The surface this nanobody covers is built mostly from β-strands, with a few loop residues alongside, and it mixes aliphatic and aromatic side chains with polar and acidic ones. It belongs to a glycosyltransferase from Streptococcus loxodontisalivarius, possibly just one domain of the protein.

The target sequence: MLVACKGSAKIQGTWKAQDPSDNNMKVVITDTSISIDGESSDYTQNGIGIVNGIHYYVIKLKDYDNYYSIIFPDSDDDVAIMLQIDDTDEPLQGSMILAMNKSETPDYTDYAEKYMDTSQ

The starting nanobody, 124 residues long: QVQLVESGGGLVQAGGSLKVSCAASGRSISSFSMAWFRQAPGKEREFVSGIRANGSTEYADSVKGRFTISRDNTKNTVSLQMDSLKPEDTAVYYCAAGFLLITRIGRENSYYYWGQGTQVTVSS

Predicted complex (target, then binder):
């Protein structure tokens, strides 16, 4: 059962981002909205947790049955990734749609190799 | 991860109608924005119509009032009903899927998955 809340302070702020097609974009997250290149959507935070030391935050867009996980895979809080997920019971299972970083434009391919590769 | 296969293309007389369909597999389209693009010989690929996960739609000005996009999340398909067809509608029609949050419905490079295309030919 998912409880809808305002977004945690940790996910809030202005992020530089890159998508799988190497498009750069600016993501602004407040406690109630997410804006990508100026296009804003309302959201609720529907989950929060830690798996194997990895902090994750599940958000849901208003008016859509769409869920995303914002994941902090590194000890550096400036580093995050966003997944589009199909199952909120599997918040780390999904497609990485954005590499995100508060300080510099991230390289999507580099983040995907570092944080999504499970082959070791 | 998502494979898109278009069907339903063919030859039709001007003024006629045709329905093209896109079958998706590998993953449900319920969380994706879906679109049709088309490319005529010697031209750049152009946006035709798109439909968001919540059902909201957009159309290129050249097809408004003549084309209708729809989605069926249960069958994992998206369709384009094309009425009052004109010779300038002749093109290869491509189905595309993008992640809703980051896809801009009319922007080609915001779509991540693409089909192989289906030929629509409108004779005068």
């Amino acid at each position: 059962m998912l409880v809808a809340c305002k977004g945690s302070a940790k996910i809030q702020g202005t992020w530089k981002a890159q998508d799988p097609s190497d498009n750069n974009m600016k993501v602004v997250i407040t406690d109630t909205s997410i804006s990508i290149d100026g296009e804003s959507s309302d959201y609720t935070q529907n989950g929060i947790g830690i798996v194997n030391g990895i902090h994750y935050y599940v958000i849901k867009l208003k008016d859509y049955d769409n869920y995303y996980s914002i994941i902090f895979p590194d000890s550096d809080d400036d580093v995050a990734i966003m997944l589009q997920i199909d199952d909120t019971d599997e918040p780390l299972q999904g497609s990485m749609i954005l590499a995100m970083n508060k300080s510099e434009t991230p390289d999507y391919t580099d983040y995907a190799e570092k944080y999504m590769d499970t082959s070791q | 991860q998502v494979q898109l296969v278009e069907s339903g293309g063919g030859l039709v007389q001007a003024g006629g109608s045709l329905k093209v369909s896109c079958a998706a597999s590998g993953r449900s389209i319920s969380s994706f924005s879906m679109a049709w693009f088309r490319q005529a010989p010697g031209k750049e690929r152009e946006f035709v119509s798109g439909i968001r996960a919540n059902g909201s739609t957009e159309y290129a000005d050249s097809v408004k009032g003549r084309f209708t996009i729809s989605r069926d999340n249960t069958k994992n398909t998206v369709s384009l009903q094309m009425d009052s067809l004109k010779p300038e509608d002749t093109a290869v029609y491509y189905c595309a899927a993008g992640f809703l949050l980051i896809t801009r419905i009319g922007r080609e490079n915001s779509y991540y998955y693409w089909g192989q295309g289906t030929q629509v030919t409108v004779s005068s």

Every structure and every effect on binding here comes from computational prediction, with nothing measured. Residues are numbered sequentially along each chain, without an antibody scheme. Each mutant is made from and compared with the incumbent, the best design so far. At first that is the starting nanobody, which cannot be placed on the target with confidence.

Problem: Imagine the binder with Phe99→Leu and Leu100→Pro, both in CDR3. How does its predicted affinity compare?

Solution: It is lower. Neither design docks reliably, so contacts offer no explanation, and the paired replacements cannot be judged separately.

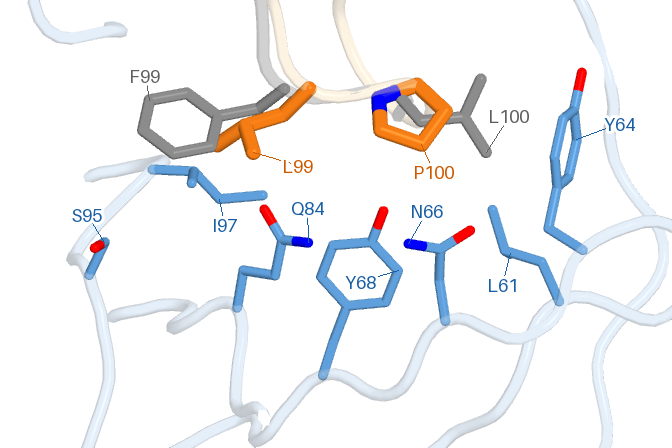
Phe99→Leu and Leu100→Pro, with old side chains gray, new ones orange, and target residues including Tyr64, Gln84 and Ile97 blue. Each close-up shows one of several predicted models, with close polar atoms joined by dashes; only those that persist from model to model count as bonds in the text.

Problem: Does Ser30→Tyr, in CDR1, raise predicted binding?

Solution: It doesn't; the prediction is flat. Trading a small hydroxyl side chain for a large aromatic one leaves the binder's placement uncertain.

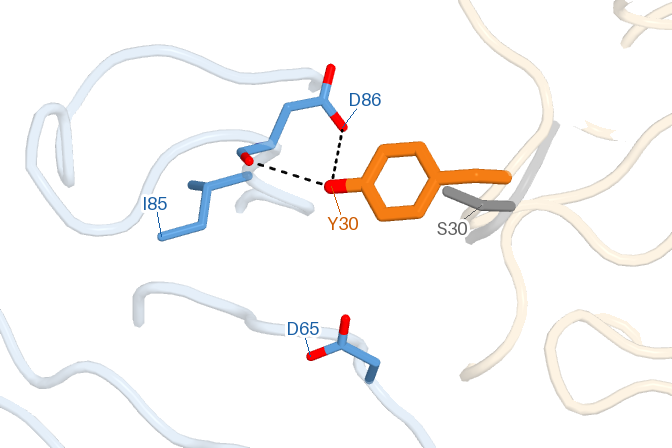
Ser30→Tyr with target Asp65, Ile85 and Asp86.

Problem: Does combining Asn54→Gly in CDR2 with Leu101→Ile in CDR3 enhance modelled binding?

Solution: No, it reduces it. One replacement removes a side chain and the other moves a branch closer to the backbone, but without a dependable pose the cause stays open.

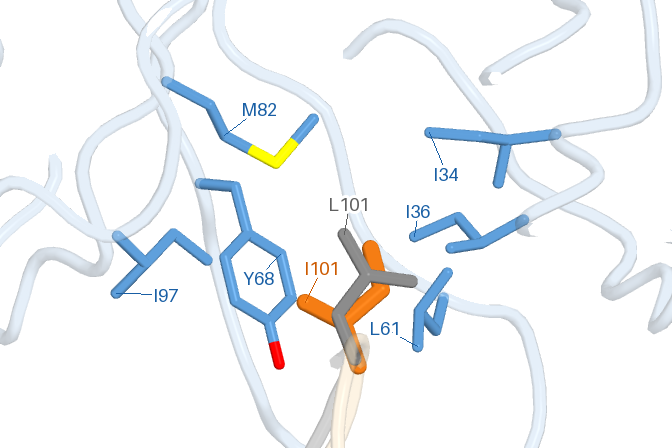
Leu101→Ile with target Ile36, Leu61, Tyr68, Met82 and Ile97.

Problem: Judge the CDR3 mutant Leu100→Phe: does predicted binding drop?

Solution: No, it holds steady. The position stays hydrophobic and gains a ring, and there is still no clear binding mode.

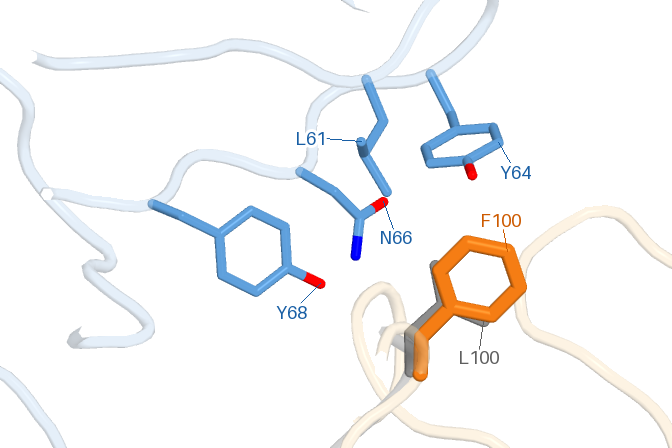
Leu100→Phe with target Leu61, Tyr64, Asn66 and Tyr68.

Problem: Does Ser31→Phe weaken computed binding?

Solution: No, it looks unaffected. As at position 30, an aromatic side chain in CDR1 fails to settle the binder on the target.

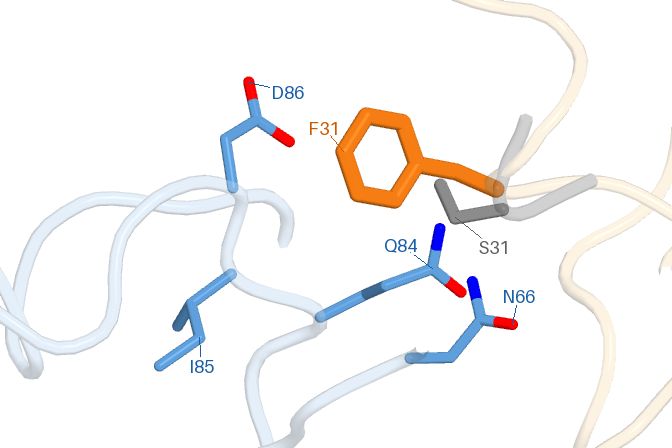
Ser31→Phe with target Asn66, Gln84, Ile85 and Asp86.

Problem: Suppose a mutant differs from the incumbent only by Asn54→Leu and Leu101→Glu. What happens to its expected affinity?

Solution: It falls. CDR2 loses a polar group while CDR3 gains a negative charge, and no trustworthy pose shows which matters. The starting design remains the incumbent.

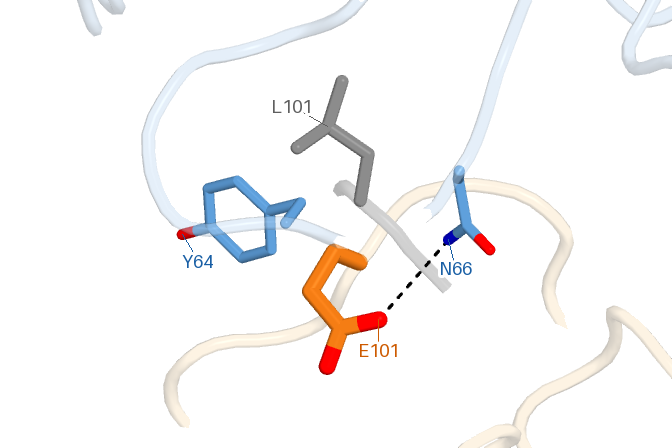
Leu101→Glu with target Tyr64 and Asn66, the old binder superimposed on the new pose.

Problem: Say whether Tyr112→His, in CDR3, raises predicted binding.

Solution: It does, by a wide margin, and this mutant becomes the incumbent. The binder now takes a definite position, with His112 hydrogen bonding to target Asp19 and resting against target Pro20. Histidine plausibly suits the spot because its compact ring offers both a hydrogen bond donor for the carboxylate and a flat face for the proline. There are no reliable earlier contacts to show what tyrosine lacks.

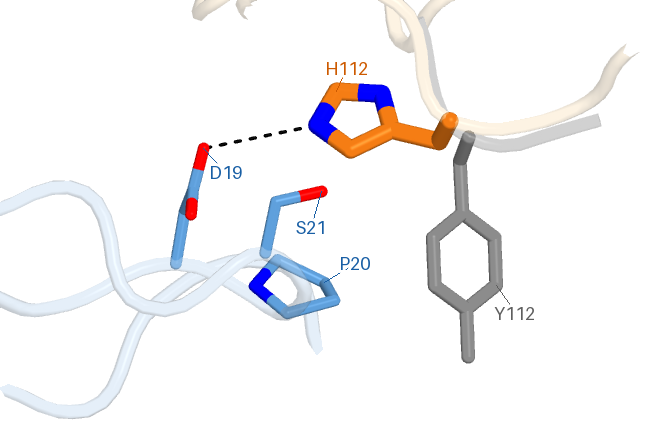
Tyr112→His with target Asp19, Pro20 and Ser21.

Problem: Does Asn54→Trp, in CDR2, enhance the new incumbent's modelled binding?

Solution: No, it greatly reduces it. Asn54 lies against target Tyr64 and hydrogen bonds to it, whereas the tryptophan mutant has no convincing placement at all. The indole may be too bulky for this spot.

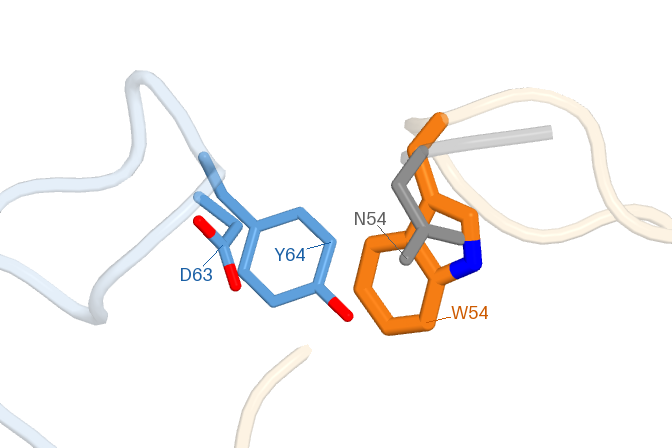
Asn54→Trp with target Asp63 and Tyr64.

Problem: Now judge Asn54→Met: does predicted binding drop?

Solution: Yes, it drops steeply. Asparagine's contact with target Tyr64 again gives way to an uncertain pose. Since flexible methionine also fails, the position seems to prefer a short polar side chain to a larger hydrophobic one.

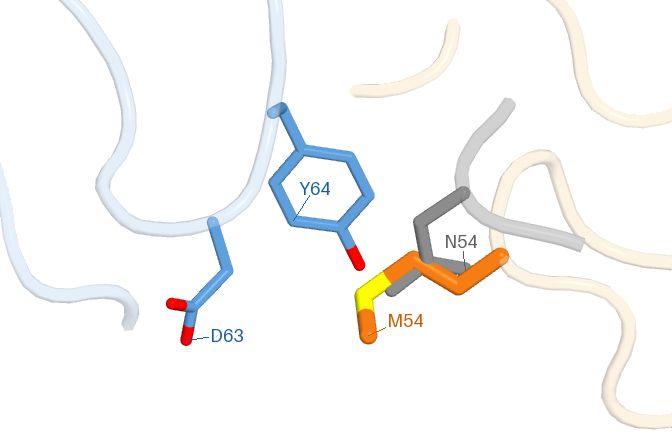
Asn54→Met with target Asp63 and Tyr64.

Problem: Does Ser56→Asp, also in CDR2, weaken computed binding?

Solution: No, it looks unaffected, and the incumbent stays. Neither residue makes lasting contact with the target. Elsewhere, the backbone of binder Ser31 gains a hydrogen bond to target Gln84, while binder Asn54 loses its bond to target Tyr64. That suggests the Asn54 bond alone cannot account for the heavy cost of tryptophan and methionine.

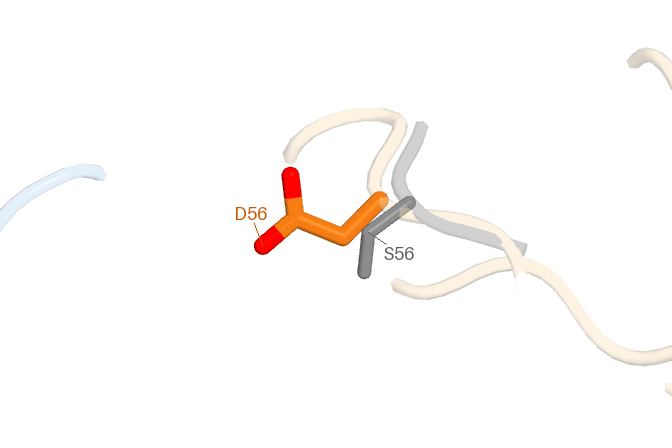
Ser56→Asp, with no target residue near enough to draw.

Problem: Picture the incumbent with only Phe99→Leu in CDR3. How does its predicted affinity compare?

Solution: It is lower. Phe99 packs against target Gln84, Ser95 and Ile97; leucine keeps Ile97 and meets Pro20 in place of the others. Binder Ser31, Arg52 and Leu100 pick up contacts, but Ala53 loses its packing and Asn54 its hydrogen bond with target Tyr64, and binder Ile102 parts from target Ile97. A broad, flat ring probably covers this stretch of strands better than a branched chain.

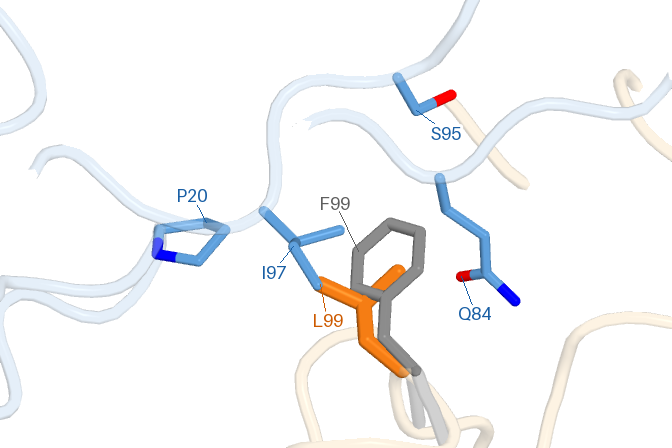
Phe99→Leu with target Pro20, Gln84, Ser95 and Ile97.

Problem: Does Leu100→Pro, on its own, raise modelled binding?

Solution: It does, and it is carried forward. Leu100 leans on target Tyr64, while proline only grazes target Asn66, Tyr68 and Gln84. Binder Ser31 now uses its backbone to hydrogen bond with target Gln84. Such light contacts hardly explain the gain, so proline may act by restricting CDR3 to a useful shape. Its earlier poor showing comes with Phe99→Leu and without His112, a reminder that context matters.

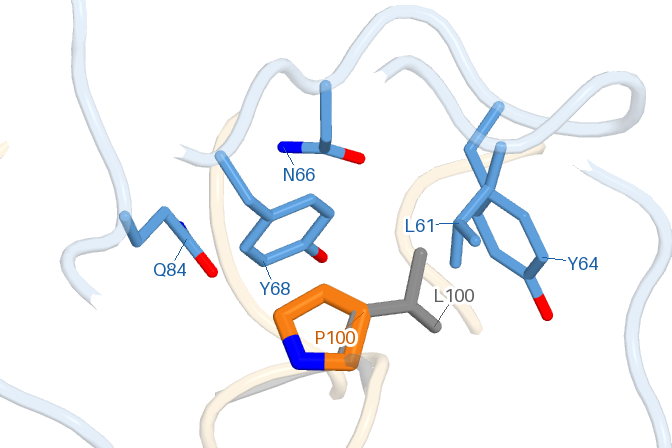
Leu100→Pro with target Leu61, Tyr64, Asn66, Tyr68 and Gln84.

Problem: Do Phe99→Tyr and Asn109→His, together in CDR3, enhance predicted binding?

Solution: Yes, they enhance it, and both join the incumbent. Tyr99 keeps the ring's packing against target Ser95 and Ile97 but no longer touches Gln84. His109 makes the same backbone hydrogen bond to target Asn23 as asparagine does, and binder Leu101 loses contact with target Ile34. These changes do not explain the improvement, and neither replacement can be credited alone.

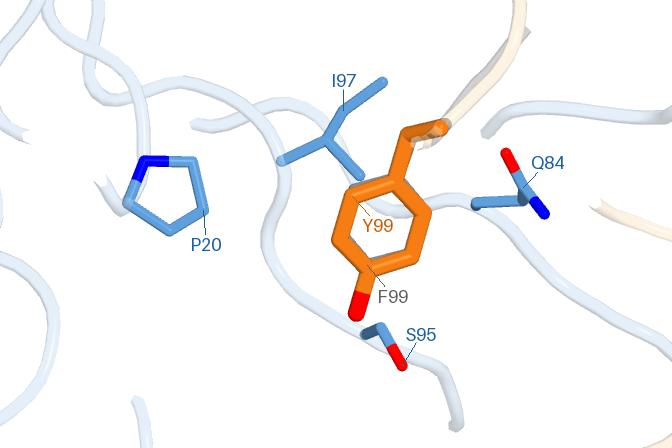
Phe99→Tyr with target Pro20, Gln84, Ser95 and Ile97.

Problem: Consider Tyr99→Met: does computed binding drop?

Solution: Yes, sharply. Tyr99 sits against target Ser95 and Ile97, and with methionine the binder can no longer be placed reliably. Together with the leucine result, this suggests that position 99 needs an aromatic ring's shape and that hydrophobicity is not enough.

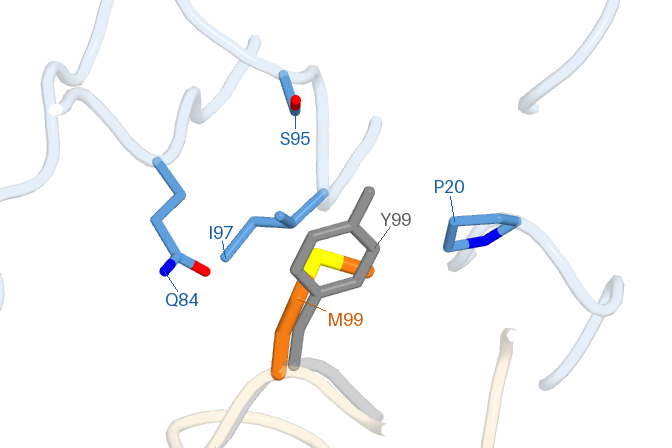
Tyr99→Met with target Pro20, Gln84, Ser95 and Ile97.

Problem: Does Ile102→Tyr, in CDR3, weaken predicted binding?

Solution: Yes, severely. Ile102 nestles among target Asp19, Met25, Ile97 and Leu98. Tyrosine keeps these partners and adds a hydrogen bond to the backbone of target Ile97. Binder Arg52 also gains contact with target Tyr64, and binder Leu101 with target Ile34 and Tyr68. The contacts therefore do not explain the loss, though the larger ring may strain the fit. More contacts need not mean a better design.

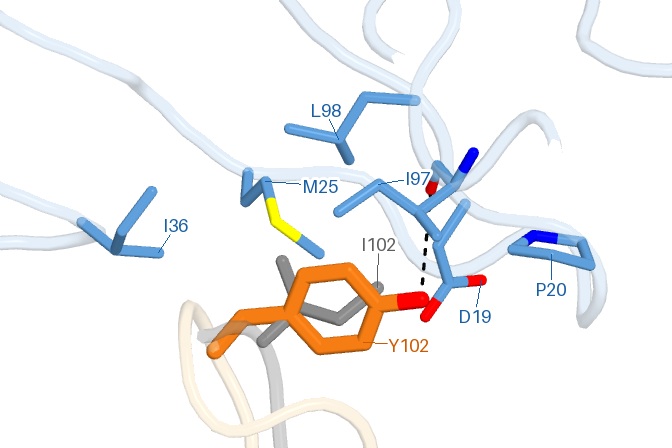
Ile102→Tyr with target Asp19, Met25, Ile97 and Leu98.

Problem: Imagine the incumbent with His112→Tyr, restoring the original residue. How does its expected affinity compare?

Solution: It is lower. Tyrosine preserves the hydrogen bond to target Asp19 and the contact with target Pro20, and even packs against Asp19. Binder Tyr99 and Leu101 gain contacts too, but binder Ile102 loses its hold on target Asp19 and Met25. Histidine's advantage may thus lie in making that hydrogen bond while leaving Ile102 room to settle.

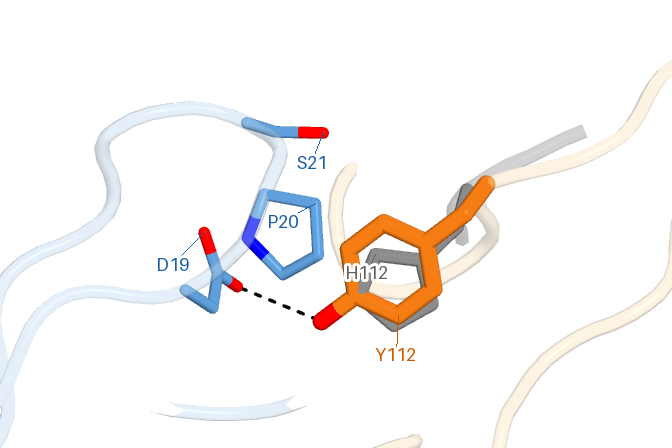
His112→Tyr with target Asp19, Pro20 and Ser21.

Problem: Say whether Ile102→Phe raises modelled binding.

Solution: It doesn't; it lowers it a great deal. Isoleucine's packing against target Asp19, Met25, Ile97 and Leu98 gives way to an unresolved pose. Rings with and without a hydroxyl both fare badly, which points to size or shape as the likely trouble.

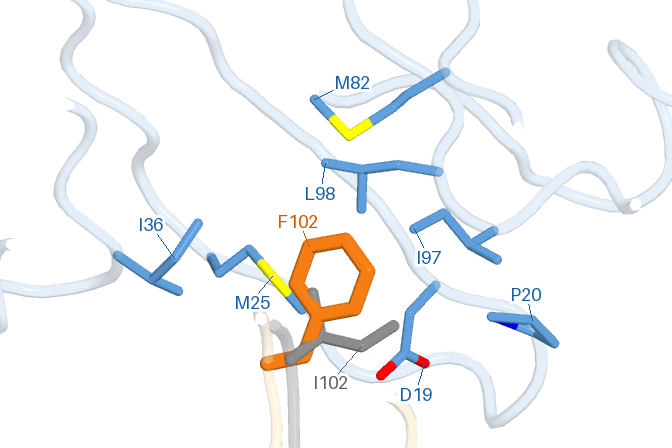
Ile102→Phe with target Asp19, Met25, Met82, Ile97 and Leu98.

The best design carries Phe99→Tyr, Leu100→Pro, Asn109→His and Tyr112→His, all in CDR3. It is predicted to bind far better than the starting nanobody, with moderate confidence in its interface.

Its sequence: QVQLVESGGGLVQAGGSLKVSCAASGRSISSFSMAWFRQAPGKEREFVSGIRANGSTEYADSVKGRFTISRDNTKNTVSLQMDSLKPEDTAVYYCAAGYPLITRIGREHSYHYWGQGTQVTVSS

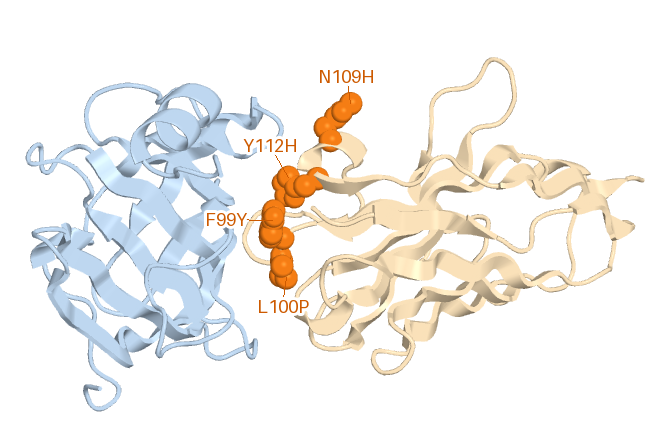
The whole final complex, with the target pale blue, the binder pale orange, and side chains that differ from the start as orange spheres.

For this target, the predictions favor an interface carried by CDR3, with a hydrophobic center. Binder Leu101 contacts target Ile36, Leu61, Tyr68, Met82 and Ile97; both mutants that replace it lose ground, although each also changes position 54. Around it, the favored binder residues are an aromatic at 99 against target Ser95 and Ile97, proline at 100 (touching target Tyr64 in the final model), and a compact, branched isoleucine at 102.

Polar contacts complete the modelled interface. Histidine is favored over tyrosine at 112, beside target Asp19 and Pro20. Binder Arg104 forms a salt bridge with target Glu39 and a hydrogen bond to the backbone of target Ile36, and binder Arg27 bonds to target Ser95, though neither arginine is tested by replacement. Binder Ser31 and His109 add backbone hydrogen bonds to target Gln84 and Asn23, respectively.

The predictions argue against aromatic rings at binder position 102, leucine or methionine at 99, and large hydrophobic side chains in place of Asn54.